# Substitutions in a minibinder against a bacterial SnoaL-like domain-containing protein

The binder covers a helical stretch of a bacterial SnoaL-like domain-containing protein, along with neighbouring loops and strands. This surface mixes charged, polar and nonpolar side chains.

Target sequence: MSKLSRQQLIDLAVNDYFGNVDKKNMDAVLATCHADCAVTIQTDHLTHSGIDGIRRMFENLFAGFEEIWHGDFEVTADPENQTVSARFNVRLKDAQGRETRLSNCNFWYVEDGKFRRYYVFMSGENVLR

Starting minibinder, 75 residues: VLAEVLSPERVAKARALIRYFRREVEKEDPAGGEDVIRRALRVARGRFPDPEEFAAVKEAVRRRLEAALERVRAR

Modelled complex:
């Protein structure tokens, strides 16, 4: 079993996951996820299960917004328990130039160097339907 | 056809959806591209649940993405 260091956990969340979400790089984003990964969007109590479910979630997001930005990260990583959490800001711009701004928090469990389970808390309407 | 049924705002959203999925079709071999079209129609149904709007968007998605798929097949 290969445990990630603190910095590797931070890199997985900030660079490998969100950096590639912002680029709409589906393959790179899904590569951060364990095959059996699930995410729950706490706002709607909505769970996207497995790689197929997470792909559908991101297809909806990527098709819905021209520009996607995540930044201003404040990250807490726990190498012993293989968890990482991040507070960050979100800016989404639709095809009409209208901007949605959110202040979000994610909490991830890591297994075998990949996200096995995570939770998203949004300050506004669910954008991960 | 889109402008006959959808407001300008919703036409822009339909075209953005088509633009994203067209790029995805262009990344694939023909079988993968067919799967992308199916996923695009699923997303479109969710974003345009009104039956008249969805009928128009479905037609636009099929026309535009099948044209992209034909270009992939011609490679």
């Amino acid at each position: 079993m290969s445990k990630l260091s603190r910095q590797q956990l931070i890199d997985l969340a900030v660079n490998d996951y969100f950096g590639n979400v912002d680029k709409k790089n589906m393959d790179a984003v899904l590569a951060t996820c364990h095959a059996d990964c699930a995410v729950t969007i706490q706002t709607d109590h909505l769970t996207h299960s497995g790689i197929d479910g997470i792909r559908r979630m991101f297809e909806n997001l990527f098709a819905g917004f021209e520009e996607i930005w995540h930044g201003d990260f404040e990250v807490t990583a726990d190498p012993e328990n293989q968890t990482v959490s991040a507070r960050f800001n979100v800016r989404l711009k639709d095809a009409q130039g209208r901007e949605t701004r959110l202040s979000n928090c994610n909490f991830w469990y890591v297994e075998d160097g990949k996200f096995r389970r995570y939770y998203v808390f949004m300050s506004g309407e669910n954008v991960l339907r | 056809v889109l402008a006959e049924v959808l407001s300008p705002e919703r036409v822009a959203k339909a075209r953005a959806l088509i633009r994203y999925f067209r790029r995805e079709v262009e990344k694939e071999d023909p079988a993968g591209g067919e799967d992308v079209i199916r996923r695009a129609l699923r997303v479109a149904r969710g974003r345009f649940p009104d039956p008249e709007e969805f009928a128009a968007v479905k037609e636009a998605v099929r026309r535009r993405l099948e044209a992209a798929l034909e270009r992939v097949r011609a490679r």

All structures and outcomes here are computed, and none is measured in a laboratory.

On the binder's first helix, Y20 and F21 meet target A63 and its surroundings, while E9 pairs with target R98 and R19 with target E66. On the second helix, R39, R42 and R47 face the target between R55 and N60. Each mutant is built on the running best, initially the starting design, and its substitutions are kept only if it takes the lead.

## Y20N/R47L

True or false: with Y20N/R47L, the binder is predicted to bind less well than the running best. True, and by a wide margin.

Binder Y20 rests against target K24, F62 and A63, and R47 hydrogen-bonds to the backbone of target N60. The mutant cannot be placed reliably. Losing the aromatic ring is a plausible cause, but either substitution could contribute.

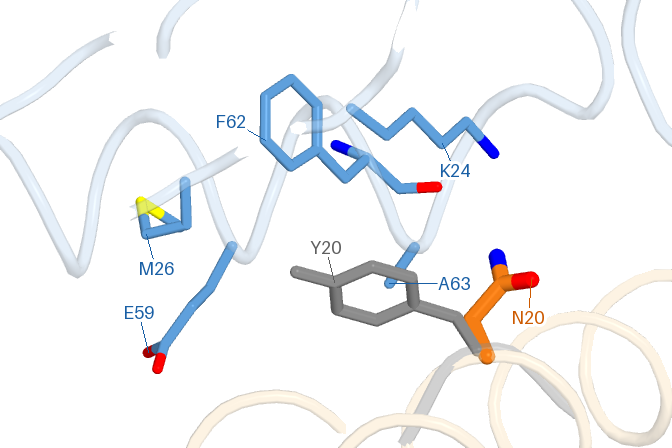
Y20N laid onto the earlier pose, with the old side chain gray, the new one orange, and target residues including K24, F62 and A63 blue. The close-ups each come from a single predicted structure, whose polar contacts are dashed; some don't hold up in repeat predictions, and the text doesn't count them.

## A16Y/F21Y

Does A16Y/F21Y hurt or help predicted binding? It hurts badly.

Binder A16 only grazes target A63, E66 and A95, while F21 lies against target E59 and A63. No dependable pose emerges for the mutant. The bulk at 16 or the hydroxyl at 21 may fit poorly, and this pair cannot separate them.

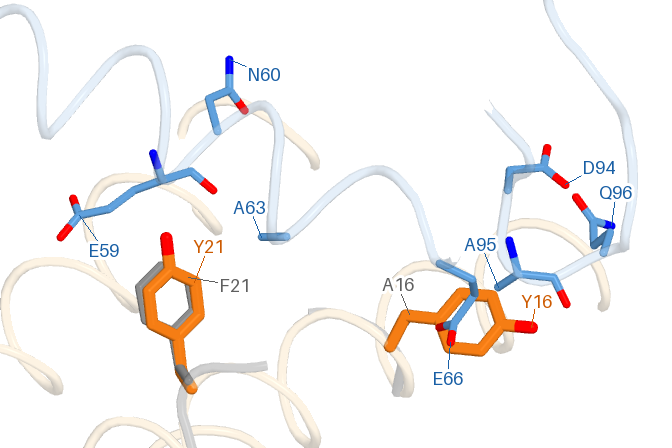
A16Y/F21Y laid onto the earlier pose, near target E59, A63, E66 and A95.

## R42D/R47Q

Is predicted binding diminished in the R42D/R47Q mutant? No, it is enhanced, and this becomes the running best.

Binder R42 holds a positive charge beside target R56, whereas D42 forms a salt bridge with it. Binder Q47 preserves the hydrogen bond to the backbone of target N60. Turning repulsion into attraction probably helps, though the gain belongs to the pair.

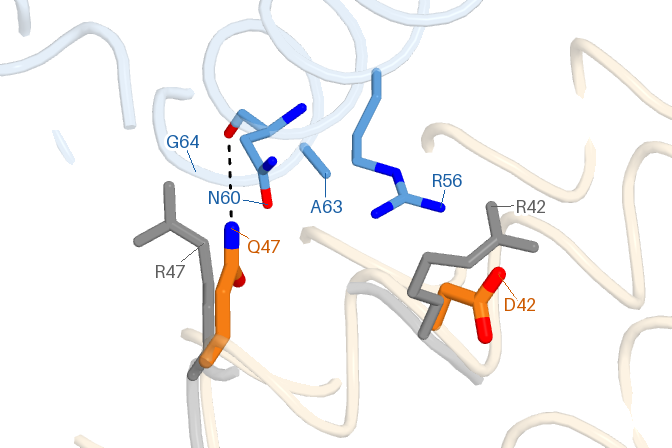
R42D/R47Q with target R56 and N60.

## R19N/Q47E

Say we put R19N/Q47E into the binder. Is the prediction a gain, a loss or no real change? A large loss.

Binder R19 forms a salt bridge with target E66, and Q47 bonds to the backbone of target N60. The mutant's placement is uncertain. Asparagine lacks arginine's charge and glutamate lacks glutamine's hydrogen-bond donor, but which difference matters is unresolved.

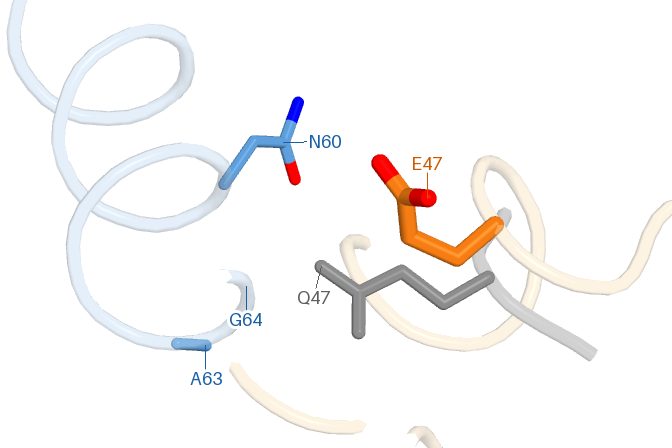
Q47E with target N60, A63 and G64.

## A16Y/R19E

How would A16Y/R19E change the binder's engagement with the target? It strengthens modelled engagement, and both substitutions carry forward.

Where alanine hardly reaches, binder Y16 lies against target A63, F65, E66 and A95 and hydrogen-bonds to target K24. Binder E19 gives up the bridge to target E66 and finds no lasting partner. The ring plausibly outweighs that loss. Since tyrosine fits here, F21Y becomes the likelier culprit in A16Y/F21Y.

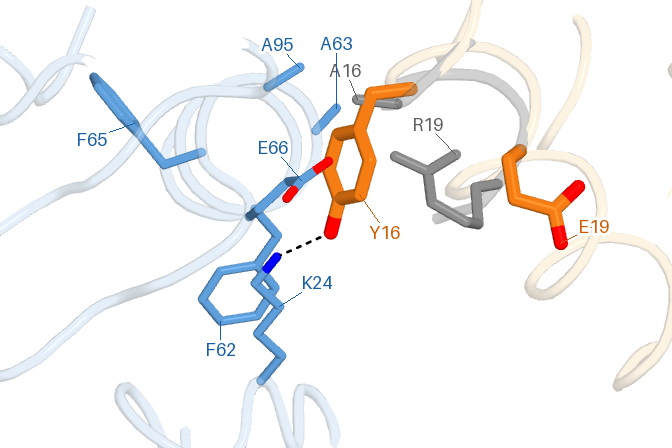
A16Y/R19E with target K24, A63, F65, E66 and A95.

## K13E

True or false: K13E lowers predicted binding relative to the running best. True, it is expected to bind less well.

Binder K13 only brushes target A95 and Q96. E13 gains a salt bridge to target R98 but also approaches target D94, and repulsion between the acids may cost more than the bridge returns.

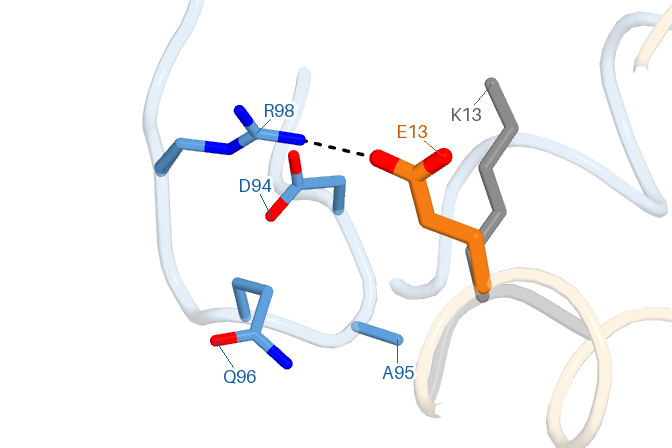
K13E with target D94, A95, Q96 and R98.

## E9R/Q47L

Does E9R/Q47L help or hurt computed binding? It hurts greatly.

Binder E9 bridges to target R98 and makes a backbone hydrogen bond with target Q96. R9 pairs with target D94 instead, but brings like charge near target R98. Binder L47 loses the bond to target N60 and merely skims target G64. Either change could explain the drop.

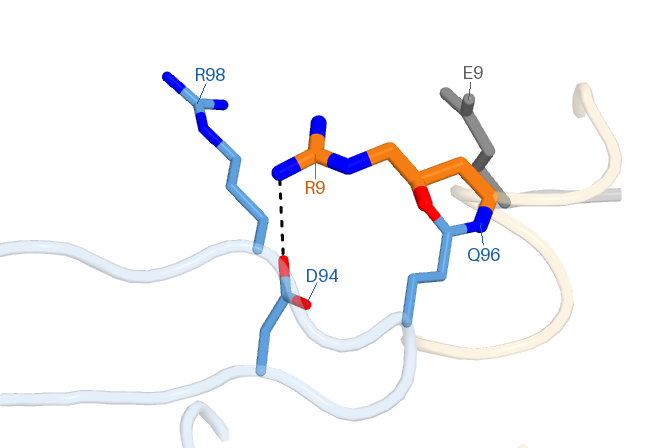
E9R with target D94, Q96 and R98.

## A12E/K13E

Is modelled binding diminished with A12E/K13E? Yes, sharply.

Binder position 12 touches target Q96 as either alanine or glutamate, and E13 again sits near both target R98 and D94. The result is poorer than with K13E alone, suggesting that further acid suits this loop badly, although the contacts at 12 show no specific penalty.

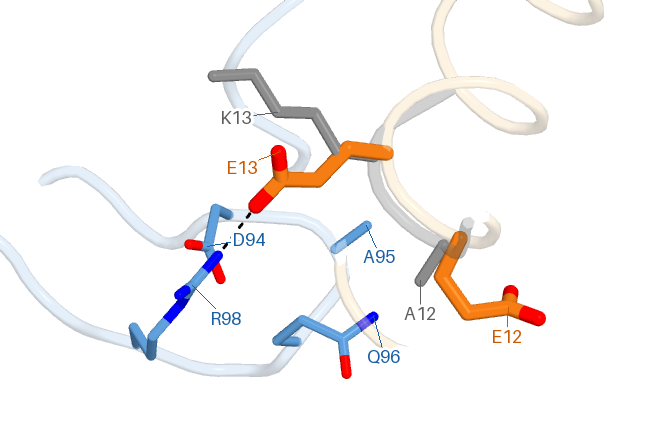
A12E/K13E with target D94, Q96 and R98.

## Y20H/F21R

Suppose the binder carries Y20H/F21R. Gain, loss or no real change? A large predicted loss.

Binder Y20 covers target F62 and A63, and F21 covers target E59 and A63. With a smaller polar ring and a charged chain in their places, no trustworthy pose is found. This largely nonpolar patch probably prefers the original rings, though their separate contributions are unknown.

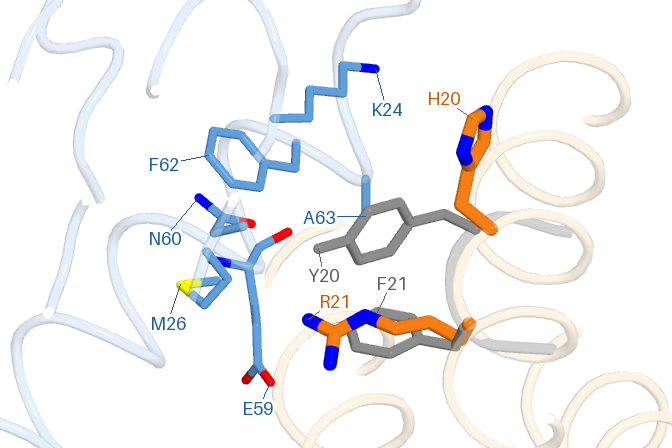
Y20H/F21R laid onto the earlier pose, near target E59, F62 and A63.

## Y16N

How would Y16N alter engagement with the target? It weakens predicted engagement.

Binder N16 hydrogen-bonds to the backbone of target A63 and F65 and still touches target E66, while binder Y20 settles against target K24. Gone are tyrosine's bond to that lysine and its broad coverage reaching target A95. This single substitution suggests that the new polar bonds cannot replace the large ring.

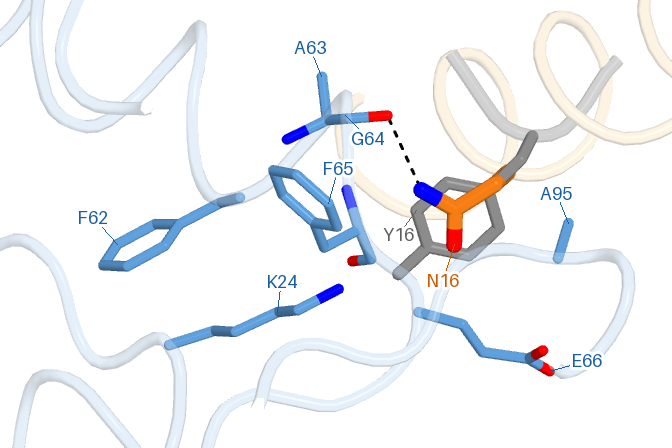
Y16N with target K24, A63, F65, E66 and A95.

## A12L/K13I

True or false: A12L/K13I leaves the binder with weaker predicted binding than the running best. True, far weaker.

Binder A12 and K13 sit by target Q96. The mutant adopts a different pose, with L12 against target R87 and I13 against target E74 and R87. The added hydrophobic surface may favor another placement at the expense of the original.

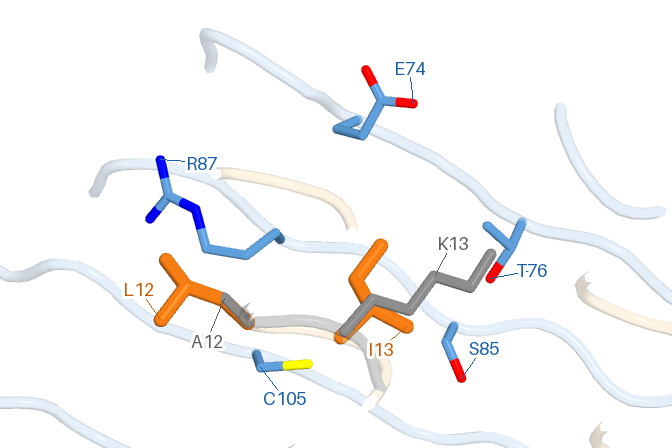
A12L/K13I with the old binder laid onto the new pose, near target E74 and R87.

## E9L

Does E9L hurt or help modelled binding? It hurts.

Binder L9 still touches target Q96, but loses the backbone hydrogen bond there, as well as the contact and salt bridge with target R98. Leucine offers similar bulk without charge, so glutamate's value probably lies in pairing with the arginine.

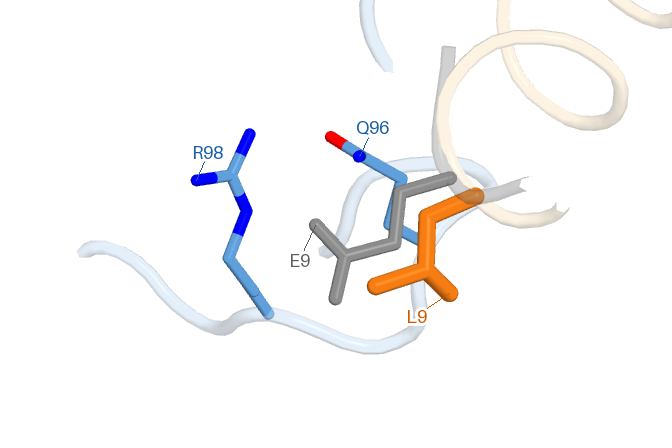
E9L with target Q96 and R98.

## R39N/Q47Y

Is binding expected to diminish in the R39N/Q47Y mutant? Yes, it is.

Binder N39 trades arginine's salt bridge to target E59 and contact with target R55 for hydrogen bonds to target R56 and E59. Binder Y47 keeps the bond to the backbone of target N60, also bonds to its side chain, and touches target G64. Elsewhere, binder E9 loses its backbone bond with target Q96. The missing bridge may matter, but neither substitution is isolated.

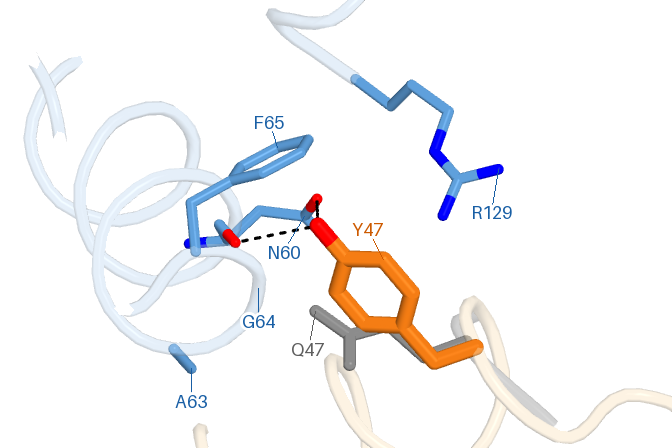
Q47Y with target N60 and G64.

## Y16R/Q47M

Say we introduce Y16R/Q47M. Does predicted binding show a gain, a loss or no real change? A heavy loss.

The pair removes binder Y16's ring from the patch around target F65 and Q47's amide from beside target N60, and the mutant has no reliable placement. Arginine may be unwelcome near target K24, and methionine cannot donate glutamine's hydrogen bond. Both could contribute.

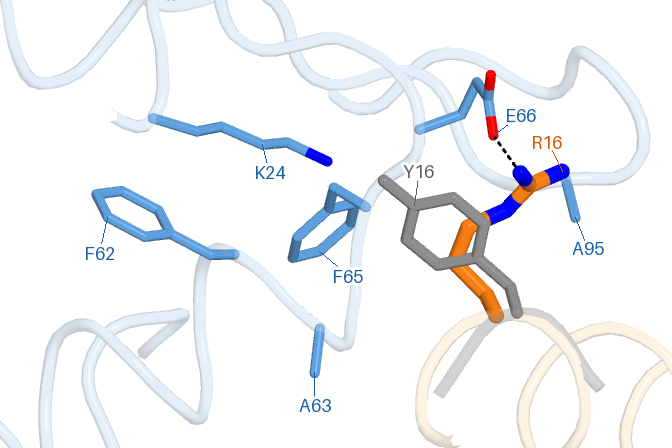
Y16R with target K24, A63, F65 and E66.

## R39K

What would R39K do to engagement with the target? It greatly weakens computed engagement.

Binder R39 lies along target R55 and E59, bridging to the latter. Lysine keeps the charge, yet the pose becomes uncertain. Arginine's flat, hydrogen-bonding guanidinium group may matter more than charge alone, which also fits the milder loss with the flat amide in R39N/Q47Y.

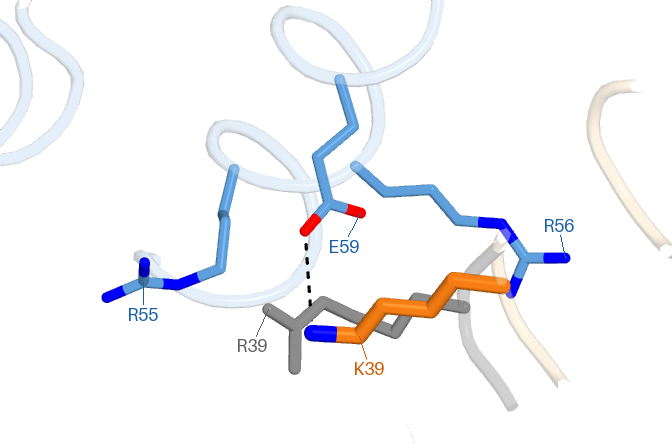
R39K with target R55, R56 and E59.

## L17V

True or false: with L17V, predicted binding falls short of the running best. True, it falls short.

Binder L17 lightly touches target A63. V17 makes fuller contact there, while binder E9 loses its backbone bond with target Q96. The local contacts do not explain the decline, though valine's lower preference for helices might.

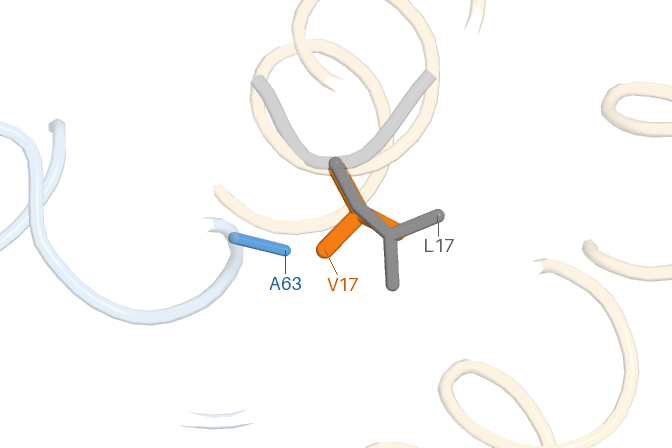
L17V with target A63.

## G46D

Does G46D hurt or help predicted binding? It helps greatly, and the mutant becomes the running best.

Binder G46 has no persistent target contact. D46 forms a salt bridge with target R56 and both touches and hydrogen-bonds to target N60. Binder D42 also gains close contact and a backbone hydrogen bond with target R56. The aspartate appears to turn an unused position into an anchor for the second helix.

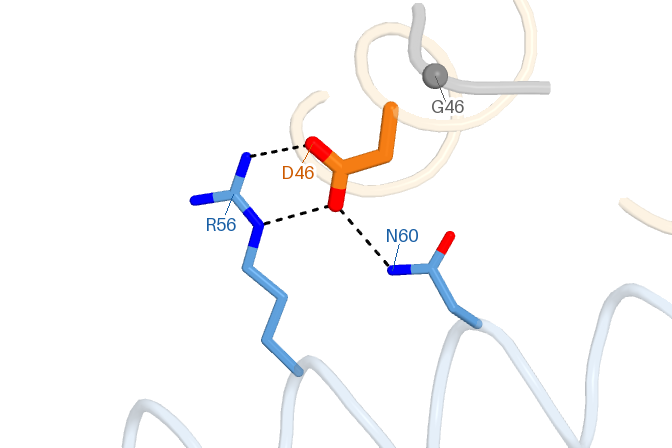
G46D with target R56 and N60.

## E9T/R39Y

Is computed binding diminished with E9T/R39Y? Yes, severely.

Binder E9 pairs with target R98, and binder R39 with target E59. Neither replacement can form a salt bridge, and the mutant cannot be positioned with confidence. Removing a charge pair from each helix is a plausible cause, with each one's share unknown.

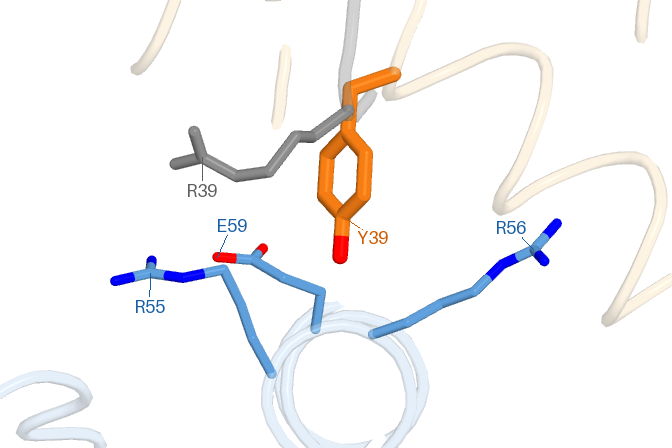
R39Y with target R55, R56 and E59.

## Q47R

Suppose we make Q47R. Gain, loss or no real change in predicted binding? A large loss.

Binder R47 bonds to target N60 just as glutamine does, but its neighbours change. Binder D46 loses its bridge to target R56 and its close fit against target N60, pairing with target R129 instead, and binder D42 no longer rests against target R56. Arginine seems to disturb the adjacent network even while keeping its own bonds.

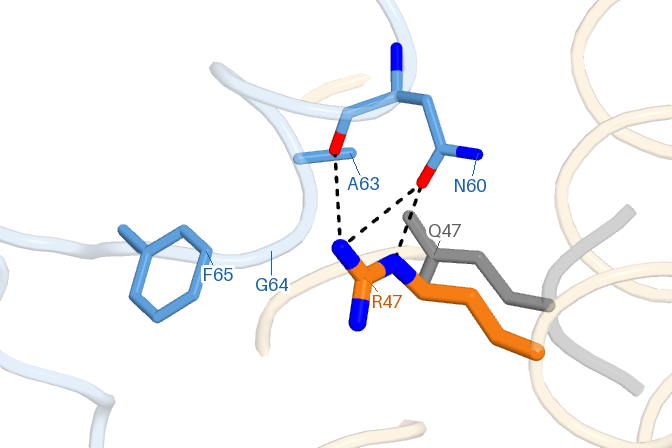
Q47R with target N60, A63, G64 and F65.

## The design with A16Y/R19E/R42D/G46D/R47Q

The overall best is the G46D mutant, which also carries R42D/R47Q and A16Y/R19E. Its predicted binding is far better than that of the starting design, and its interface is modelled with confidence.

Final sequence: VLAEVLSPERVAKARYLIEYFRREVEKEDPAGGEDVIRRALDVARDQFPDPEEFAAVKEAVRRRLEAALERVRAR

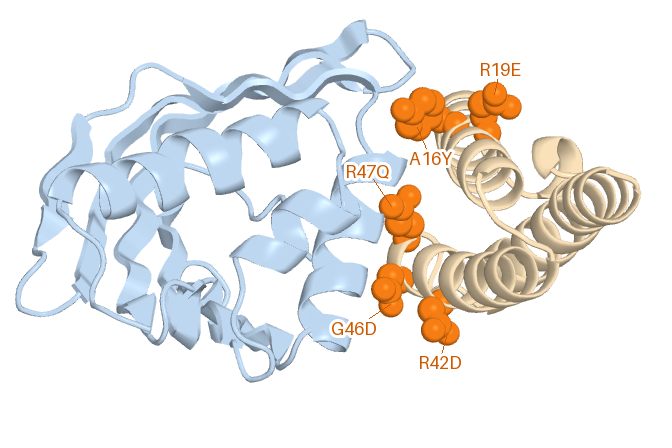
The whole final complex, with the target pale blue, the binder pale orange, and side chains that differ from the start as orange spheres.

On the binder's first helix, the predictions favor aromatic side chains around target A63: Y16, Y20 and F21, with leucine beside them at 17. Among these rings, only Y16 is tested alone. They also favor glutamate at 9, opposite target R98. The salt bridge from position 19 appears dispensable when Y16 is present.

On the second helix, they favor arginine at 39 against target E59, aspartates at 42 and 46 around target R56, and neutral glutamine at 47 bonding to target N60. Of the acids, D46 has the direct evidence. Binder V43 also rests against target E59 and N60, but is never varied.

The predictions argue against acidic or bulky hydrophobic pairs at binder positions 12 and 13, more polar replacements for the aromatic rings, lysine at 39, and arginine at 47 beside D46. They favor a new charge where it suits the neighbouring residues on both proteins as well as its salt-bridge partner.